A phenylalanine at the end of a β-strand, just before the chain turns into a loop, is the landmark of this site on the DUF2299 domain-containing protein from Acidianus. Around it lie strands bearing a mixture of nonpolar, polar and charged side chains, with a helix to one side. The binder is a nanobody (VHH). None of its versions has been made or assayed, and all structures and binding effects are computed predictions.

Target sequence: MEEIDWDHYTKLLPTLEGTITEFVGRLTKAGIEKVSYDIFPFDIASVVVGFQWNGYRLSISLEDIKIIHGSIKIAFRLRVSVAKEVSLKKVYYSDQELQKDLTVKSIAEEVIQTNPKEILCVLMKGYNVLRDNFKDLPTIESKC

Starting nanobody: EVQLVESGGGLVQAGGSLRLSCVASGIDARLYGTAWYRQPPGNERDWVATIRYRKTEYADSVKGRFTVSRDNAKNTLYLQMNSLEPEDTATYYCWDDFWQIWGQGTLVTVSS

Backbone model:
Amino acid sequence: MEEIDWDHYTKLLPTLEGTITEFVGRLTKAGIEKVSYDIFPFDIASVVVGFQWNGYRLSISLEDIKIIHGSIKIAFRLRVSVAKEVSLKKVYYSDQELQKDLTVKSIAEEVIQTNPKEILCVLMKGYNVLRDNFKDLPTIESKC
Amino acid sequence: EVQLVESGGGLVQAGGSLRLSCVASGIDARLYGTAWYRQPPGNERDWVATIRYRKTEYADSVKGRFTVSRDNAKNTLYLQMNSLEPEDTATYYCWDDFWQIWGQGTLVTVSS
Repeated sequence: MEEIDWDHYTKLLPTLEGTITEFVGRLTKAGIEKVSYDIFPFDIASVVVGFQWNGYRLSISLEDIKIIHGSIKIAFRLRVSVAKEVSLKKVYYSDQELQKDLTVKSIAEEVIQTNPKEILCVLMKGYNVLRDNFKDLPTIESKC
Repeated sequence: EVQLVESGGGLVQAGGSLRLSCVASGIDARLYGTAWYRQPPGNERDWVATIRYRKTEYADSVKGRFTVSRDNAKNTLYLQMNSLEPEDTATYYCWDDFWQIWGQGTLVTVSS
């Protein structure tokens, strides 16, 4: 595993945040609920977006983001995952909430090298994988 | 396949320290947008701390004494608790906002 170039990753952060915020906005405008995202600049550079749909938790992530030496390109793993809620555990002193035990399945995984300005298109690619597997997911704005 | 497992709870004297851990189990799981909550005996679950990319936040009652941190390579969330007080006695739960799940909890008892 190559060491993350934190100086260049820090310069990438504004682009990542702007792109994620735009993508999340498209999801919420289409009526998708419980959309969350995060950016992990610590030990492993990653971005994730997740949301709820018909009892499923759906996610699109860019994992292990690396700057390609001598290039403006970045490399990462696009992962698309699905989890179905399964309540299996009792939570002490909770208001009758049951602990979820999620069965998470990766339904797509692809190593990508691309220009940072194309990240929105990569997120759209991930959404389209979800739509292929969940035909009732709404169409969202596709401009990238 | 994704579970959150807290550990590190126990009995400690007032003024002491403990470090809690929350490990996501499952080979494809990563913790995202993680927080700590606590539930004192006979009371409601209260927010303690949240760690986020732009902002780490603490409840007023724990500021300066508790520190939340992450080790992403180990997929582990930590809560370092210093200068513990009897009022800190509770079951501590981790919460993953991304997967929207709770851990099973770990009991912390602070004796005078």

Numbering is sequential along each chain and follows no antibody scheme. All substitutions are in the binder, and each mutant is built on and compared with the running best, initially the starting nanobody.

The first mutant combines Y32V in CDR1 with R52Y in CDR2. Binder Y32 rests against target F40 and V48, while binder R52 only grazes target Y37 and D38. The pair ranks lower and is set aside. The mutant cannot be placed reliably on the target, so contacts offer no explanation, and neither substitution can be blamed alone.

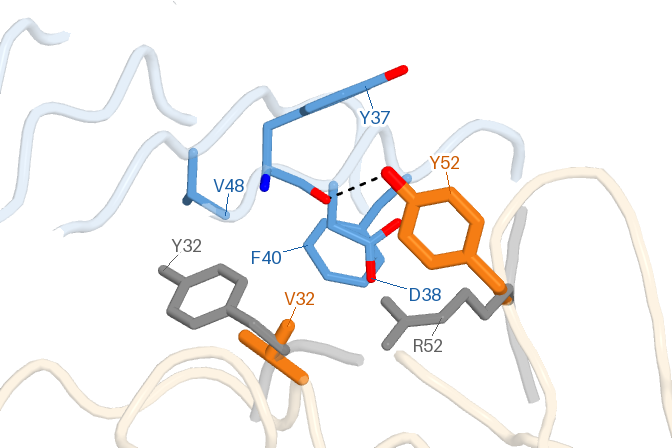
Y32V and R52Y, with old side chains in gray, new ones in orange, and target Y37, D38, F40 and V48 in blue. These views use one predicted model apiece and draw its polar contacts as dashes; the text follows the consensus of the predictions, so the two can differ.

F98M changes a CDR3 residue whose ring lies on target V48, V49, G50 and S59, and which has a backbone hydrogen bond to target R57. The substitution is predicted to stabilize the complex and is carried forward. Methionine keeps all these contacts. Elsewhere, binder Y53 gains contact with target E17 and binder D97 hydrogen-bonds to target S36, while binder G33 loses its backbone bond to target D38. A flexible nonpolar chain probably fits this patch of sheet more easily than a rigid ring.

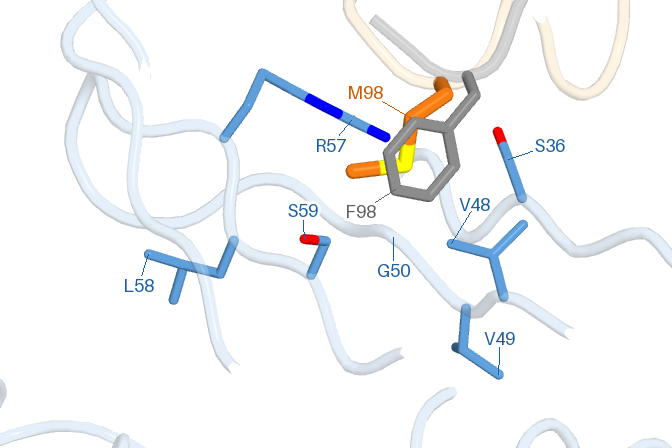
F98M beside target V48, V49, G50, R57 and S59.

I27L and R30K come together in CDR1. In the running best, binder I27 has no steady partner and binder R30 leans on target I44. The result is a poorer predicted binder. The new lysine forms a salt bridge with target D64, which may not compensate for the arginine's lost packing, although the leucine could also contribute.

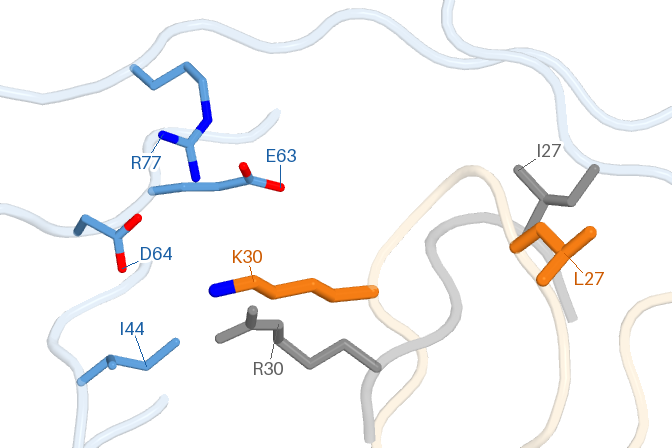
R30K and I27L, with the old binder laid onto the new pose, near target I44, E63, D64 and R77.

D97V replaces the CDR3 aspartate that hydrogen-bonds to target S36. It is expected to reduce affinity greatly, and no dependable bound arrangement emerges. Valine's side chain cannot accept a hydrogen bond, which suggests that this part of the target strand needs a polar partner.

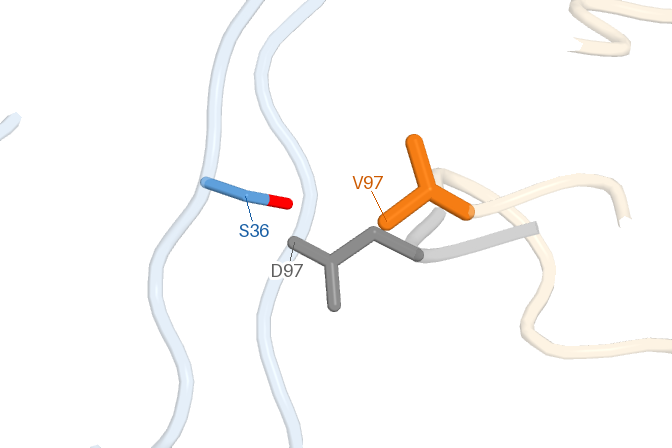
D97V next to target S36.

R30T alters only the CDR1 arginine that lies against target I44. This mutant ranks far lower, and its position on the target is uncertain. Threonine is short and β-branched, and plausibly cannot reach the target loop that arginine touches.

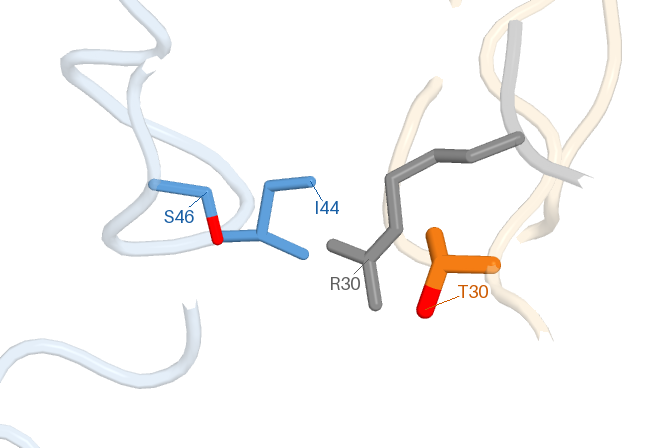
R30T with target I44 and S46.

R30F puts an aromatic ring in place of the same arginine beside target I44. It is predicted to destabilize the complex severely, again without a trustworthy binding geometry. Nonpolar bulk therefore seems no substitute for arginine. Since the lysine-containing mutant suffers less than those with threonine or phenylalanine, length, flexibility and positive charge may all matter here.

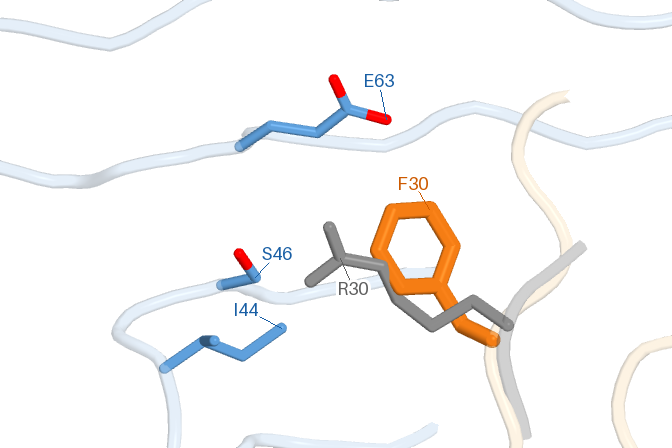
R30F with target I44, S46 and E63.

G33R adds a long, charged side chain at a CDR1 glycine that has no persistent target contact in the running best. The mutant is a much poorer predicted binder and has no well-defined placement. Arginine may be too large for the available space, or may disturb the shape of the loop.

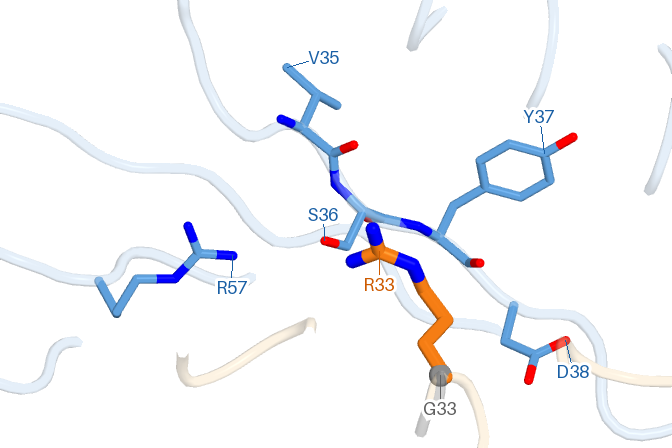
G33R, laid onto the earlier design's pose, near target S36, Y37, D38 and R57.

Y53L changes a CDR2 tyrosine that spans target L13 and E17 on the helix as well as target I39 and P41, with a backbone hydrogen bond to target D38. It is expected to reduce affinity. Leucine keeps the backbone bond and lies along target Y37, D38 and I39, but no longer reaches the helix. Binder R30, R54 and Q100 pick up contacts with target E63, P41 and K34, respectively, apparently too little to replace a ring that bridges helix and strand.

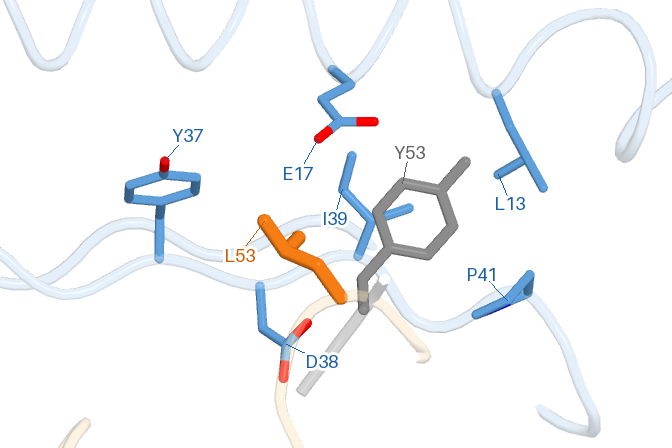
Y53L among target L13, E17, Y37, D38, I39 and P41.

Y32S removes the CDR1 ring that rests on target F40 and V48. The mutant ranks higher, and Y32S joins F98M in the running best. Serine has no steady target contact at this stage, so direct contacts do not explain the gain. A small polar residue may let the loop settle more comfortably. The earlier valine is no clean comparison, because it came with R52Y.

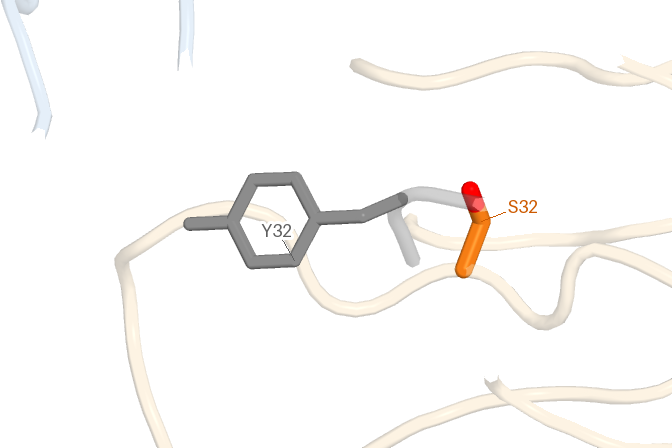
Y32S, with the old binder laid onto the new pose.

D97N and M98F alter neighbors in CDR3. Binder D97 touches and hydrogen-bonds to target S36, binder M98 covers target V48, V49 and G50, and both have backbone bonds to target R57. Together the substitutions are predicted to destabilize the complex strongly, leaving no reliable picture of the interface. Phenylalanine has already ranked below methionine here, and removing the aspartate's charge may add to the cost, but their shares cannot be separated.

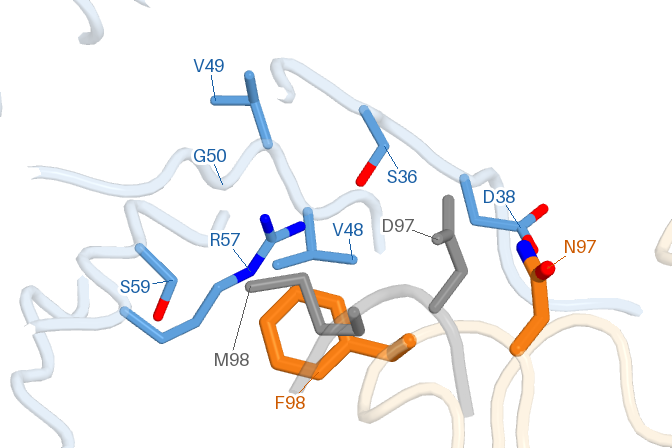
D97N and M98F with target S36, V48, V49, G50 and R57.

G26Y and G33S replace two CDR1 glycines, neither in steady contact with the target. This is a better predicted binder, and both substitutions are carried forward. The tyrosine merely brushes target E63 and R79, and the serine finds no lasting partner, but binder D28 now meets target S106 and binder M98 reaches target Y37. The benefit may be indirect, since replacing glycine restricts backbone freedom. Binder position 33 appears to tolerate a small side chain, though neither substitution can be credited alone.

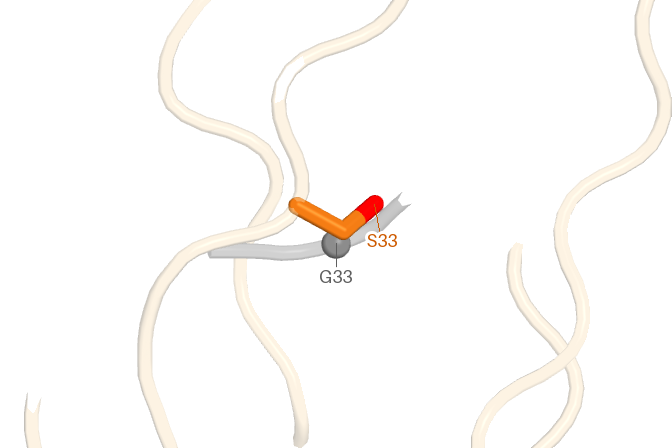
G33S in close-up.

Y26K and W99F pair a change in CDR1 with one in CDR3. Binder Y26 skims target E63 and R79, whereas binder W99 lies across target R57, S59, S81, A83 and V104. The combination is expected to enhance affinity and becomes the running best. The lysine has no steady partner, and the phenylalanine sits against target R57, A83 and L102. Binder I27 gains packing with target V104 and binder Q100 a backbone bond to target K100, although binder E1 approaches the like-charged target D101. The smaller ring may let neighboring segments close in, but its effect is not isolated from that of the lysine.

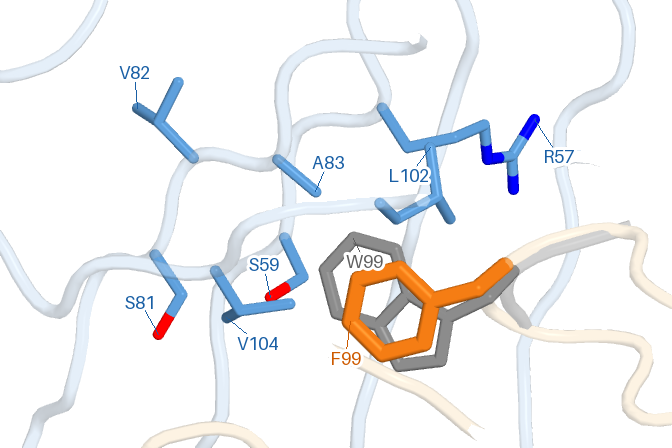
W99F among target R57, S59, S81, A83, L102 and V104.

A29H enlarges a CDR1 alanine that lightly touches target S59, R79, S81 and V104. The mutant ranks far lower. Histidine contacts target V104, but the nanobody shifts. Binder F99 gains contact with that valine while binder I27 loses it, and binder D28 loses both its backbone bond to target S81 and its packing against target S106. The imidazole probably acts as a wedge where a methyl group lets the loop lie close to the sheet.

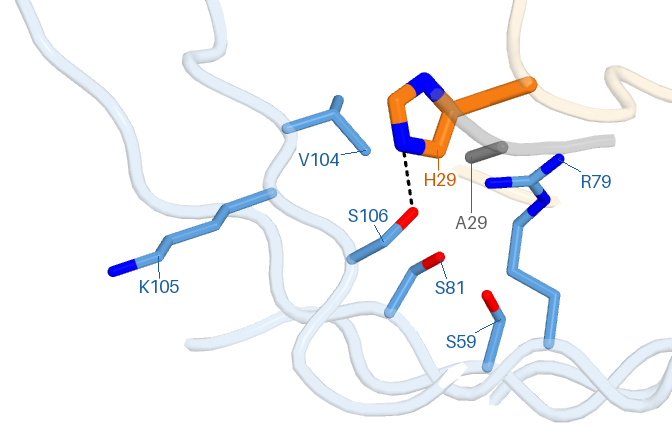
A29H facing target S59, R79, S81, V104 and S106.

Y53L recurs in the current background, where the tyrosine touches target E17, I39 and P41 and has its backbone bond to target D38. Here it is expected to reduce affinity sharply. Leucine touches only target D38 and I39, without the backbone bond. Binder R45 and W102 lose their links to target E97, and binder Q100 trades its bond to target K100 for one to target S36. Despite some new packing by CDR3, shortening this side chain seems to unsettle distant parts of the interface.

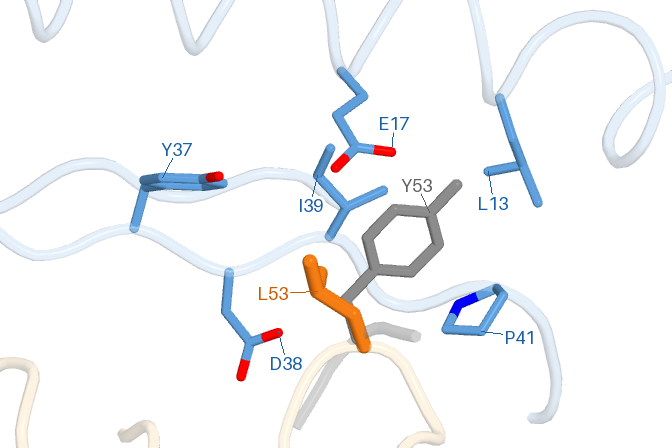
Y53L with target E17, D38, I39 and P41.

Y53V places a β-branched residue at the same tyrosine, which lies against target E17, I39 and P41. A far poorer predicted binder results, with no credible docked arrangement. Together with both leucine mutants, this suggests that nonpolar character is insufficient without the tyrosine's reach toward the helix.

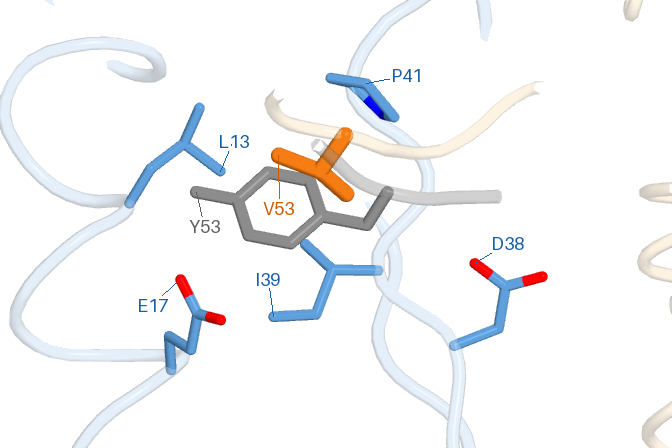
Y53V near target L13, E17, D38, I39 and P41.

D28K reverses the charge of a CDR1 residue that has a backbone bond to target S81 and touches target S106. It is predicted to destabilize the complex greatly, and the binding mode is unresolved. Repulsion from nearby target R79 is one possible cause, and poor accommodation of the longer chain is another.

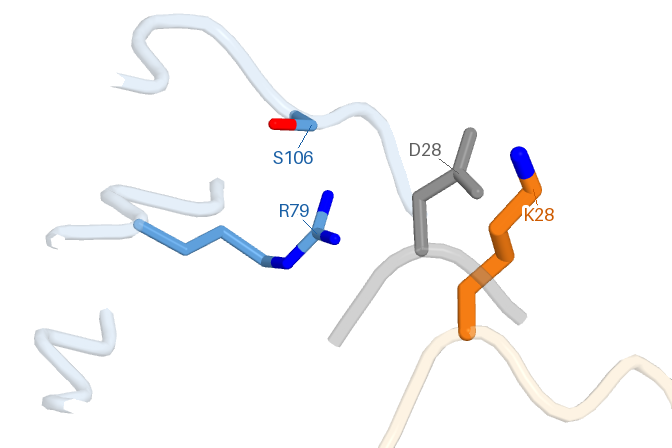
D28K, laid onto the earlier design's pose, beside target R79 and S106.

R54M and M98F involve CDR2 and CDR3. Binder R54 forms a salt bridge with target E17, while binder M98 contacts target S36, Y37, V48 and V49 and has a backbone bond to target R57. The mutant ranks much lower and cannot be positioned with confidence. Methionine cannot preserve the salt bridge, and phenylalanine may again fit the sheet poorly, so either or both could be responsible.

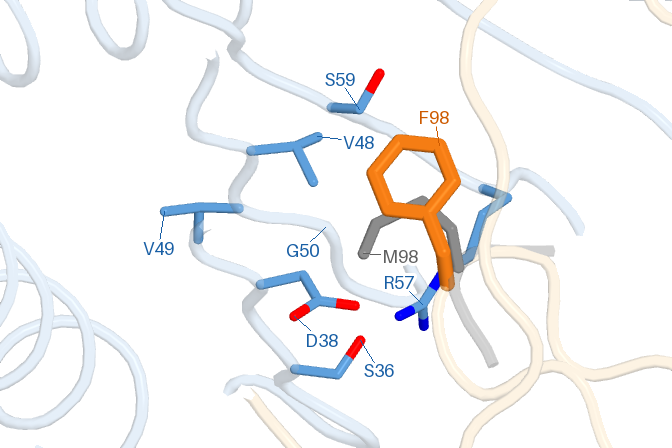
M98F with target S36, V48, V49, G50 and R57.

The best design overall is the one produced by Y26K and W99F. Relative to the start it carries G26K, Y32S, G33S, F98M and W99F, and it ranks far higher, with a confidently predicted interface.

Final nanobody: EVQLVESGGGLVQAGGSLRLSCVASKIDARLSSTAWYRQPPGNERDWVATIRYRKTEYADSVKGRFTVSRDNAKNTLYLQMNSLEPEDTATYYCWDDMFQIWGQGTLVTVSS

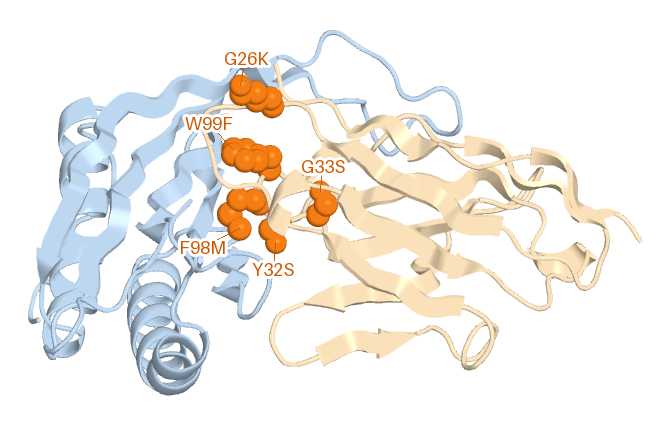
The whole final complex, with the target in pale blue, the binder in pale orange and side chains that differ from the start as orange spheres.

Against this target, the predictions favor a CDR3 that combines polar contacts with moderate nonpolar bulk. Binder D97 hydrogen-bonds to target S36, a flexible methionine at binder position 98 covers target V48 and V49, and binder F99 meets target R57, A83 and L102, although support for that phenylalanine comes from a paired substitution. In CDR2 they favor tyrosine at position 53, bridging helix and strand, and retain arginine at 54 opposite target E17. The framework adds contacts that no mutant probes, including binder V2 with target L102, binder R70 with target D38 and F40, and binder R45 with target E97.

In CDR1, the predictions favor aspartate at 28, small residues at 29, 32 and 33, and a long arginine at 30. In the final model that arginine lies against target F40, I44 and V48, while binder S32 hydrogen-bonds to target D38. The changes they disfavor are bulk at binder position 29 or 33, charge reversal at 28, a short or aromatic residue at 30, an aliphatic residue at 53, a nonpolar one at 97, and a return to phenylalanine at 98.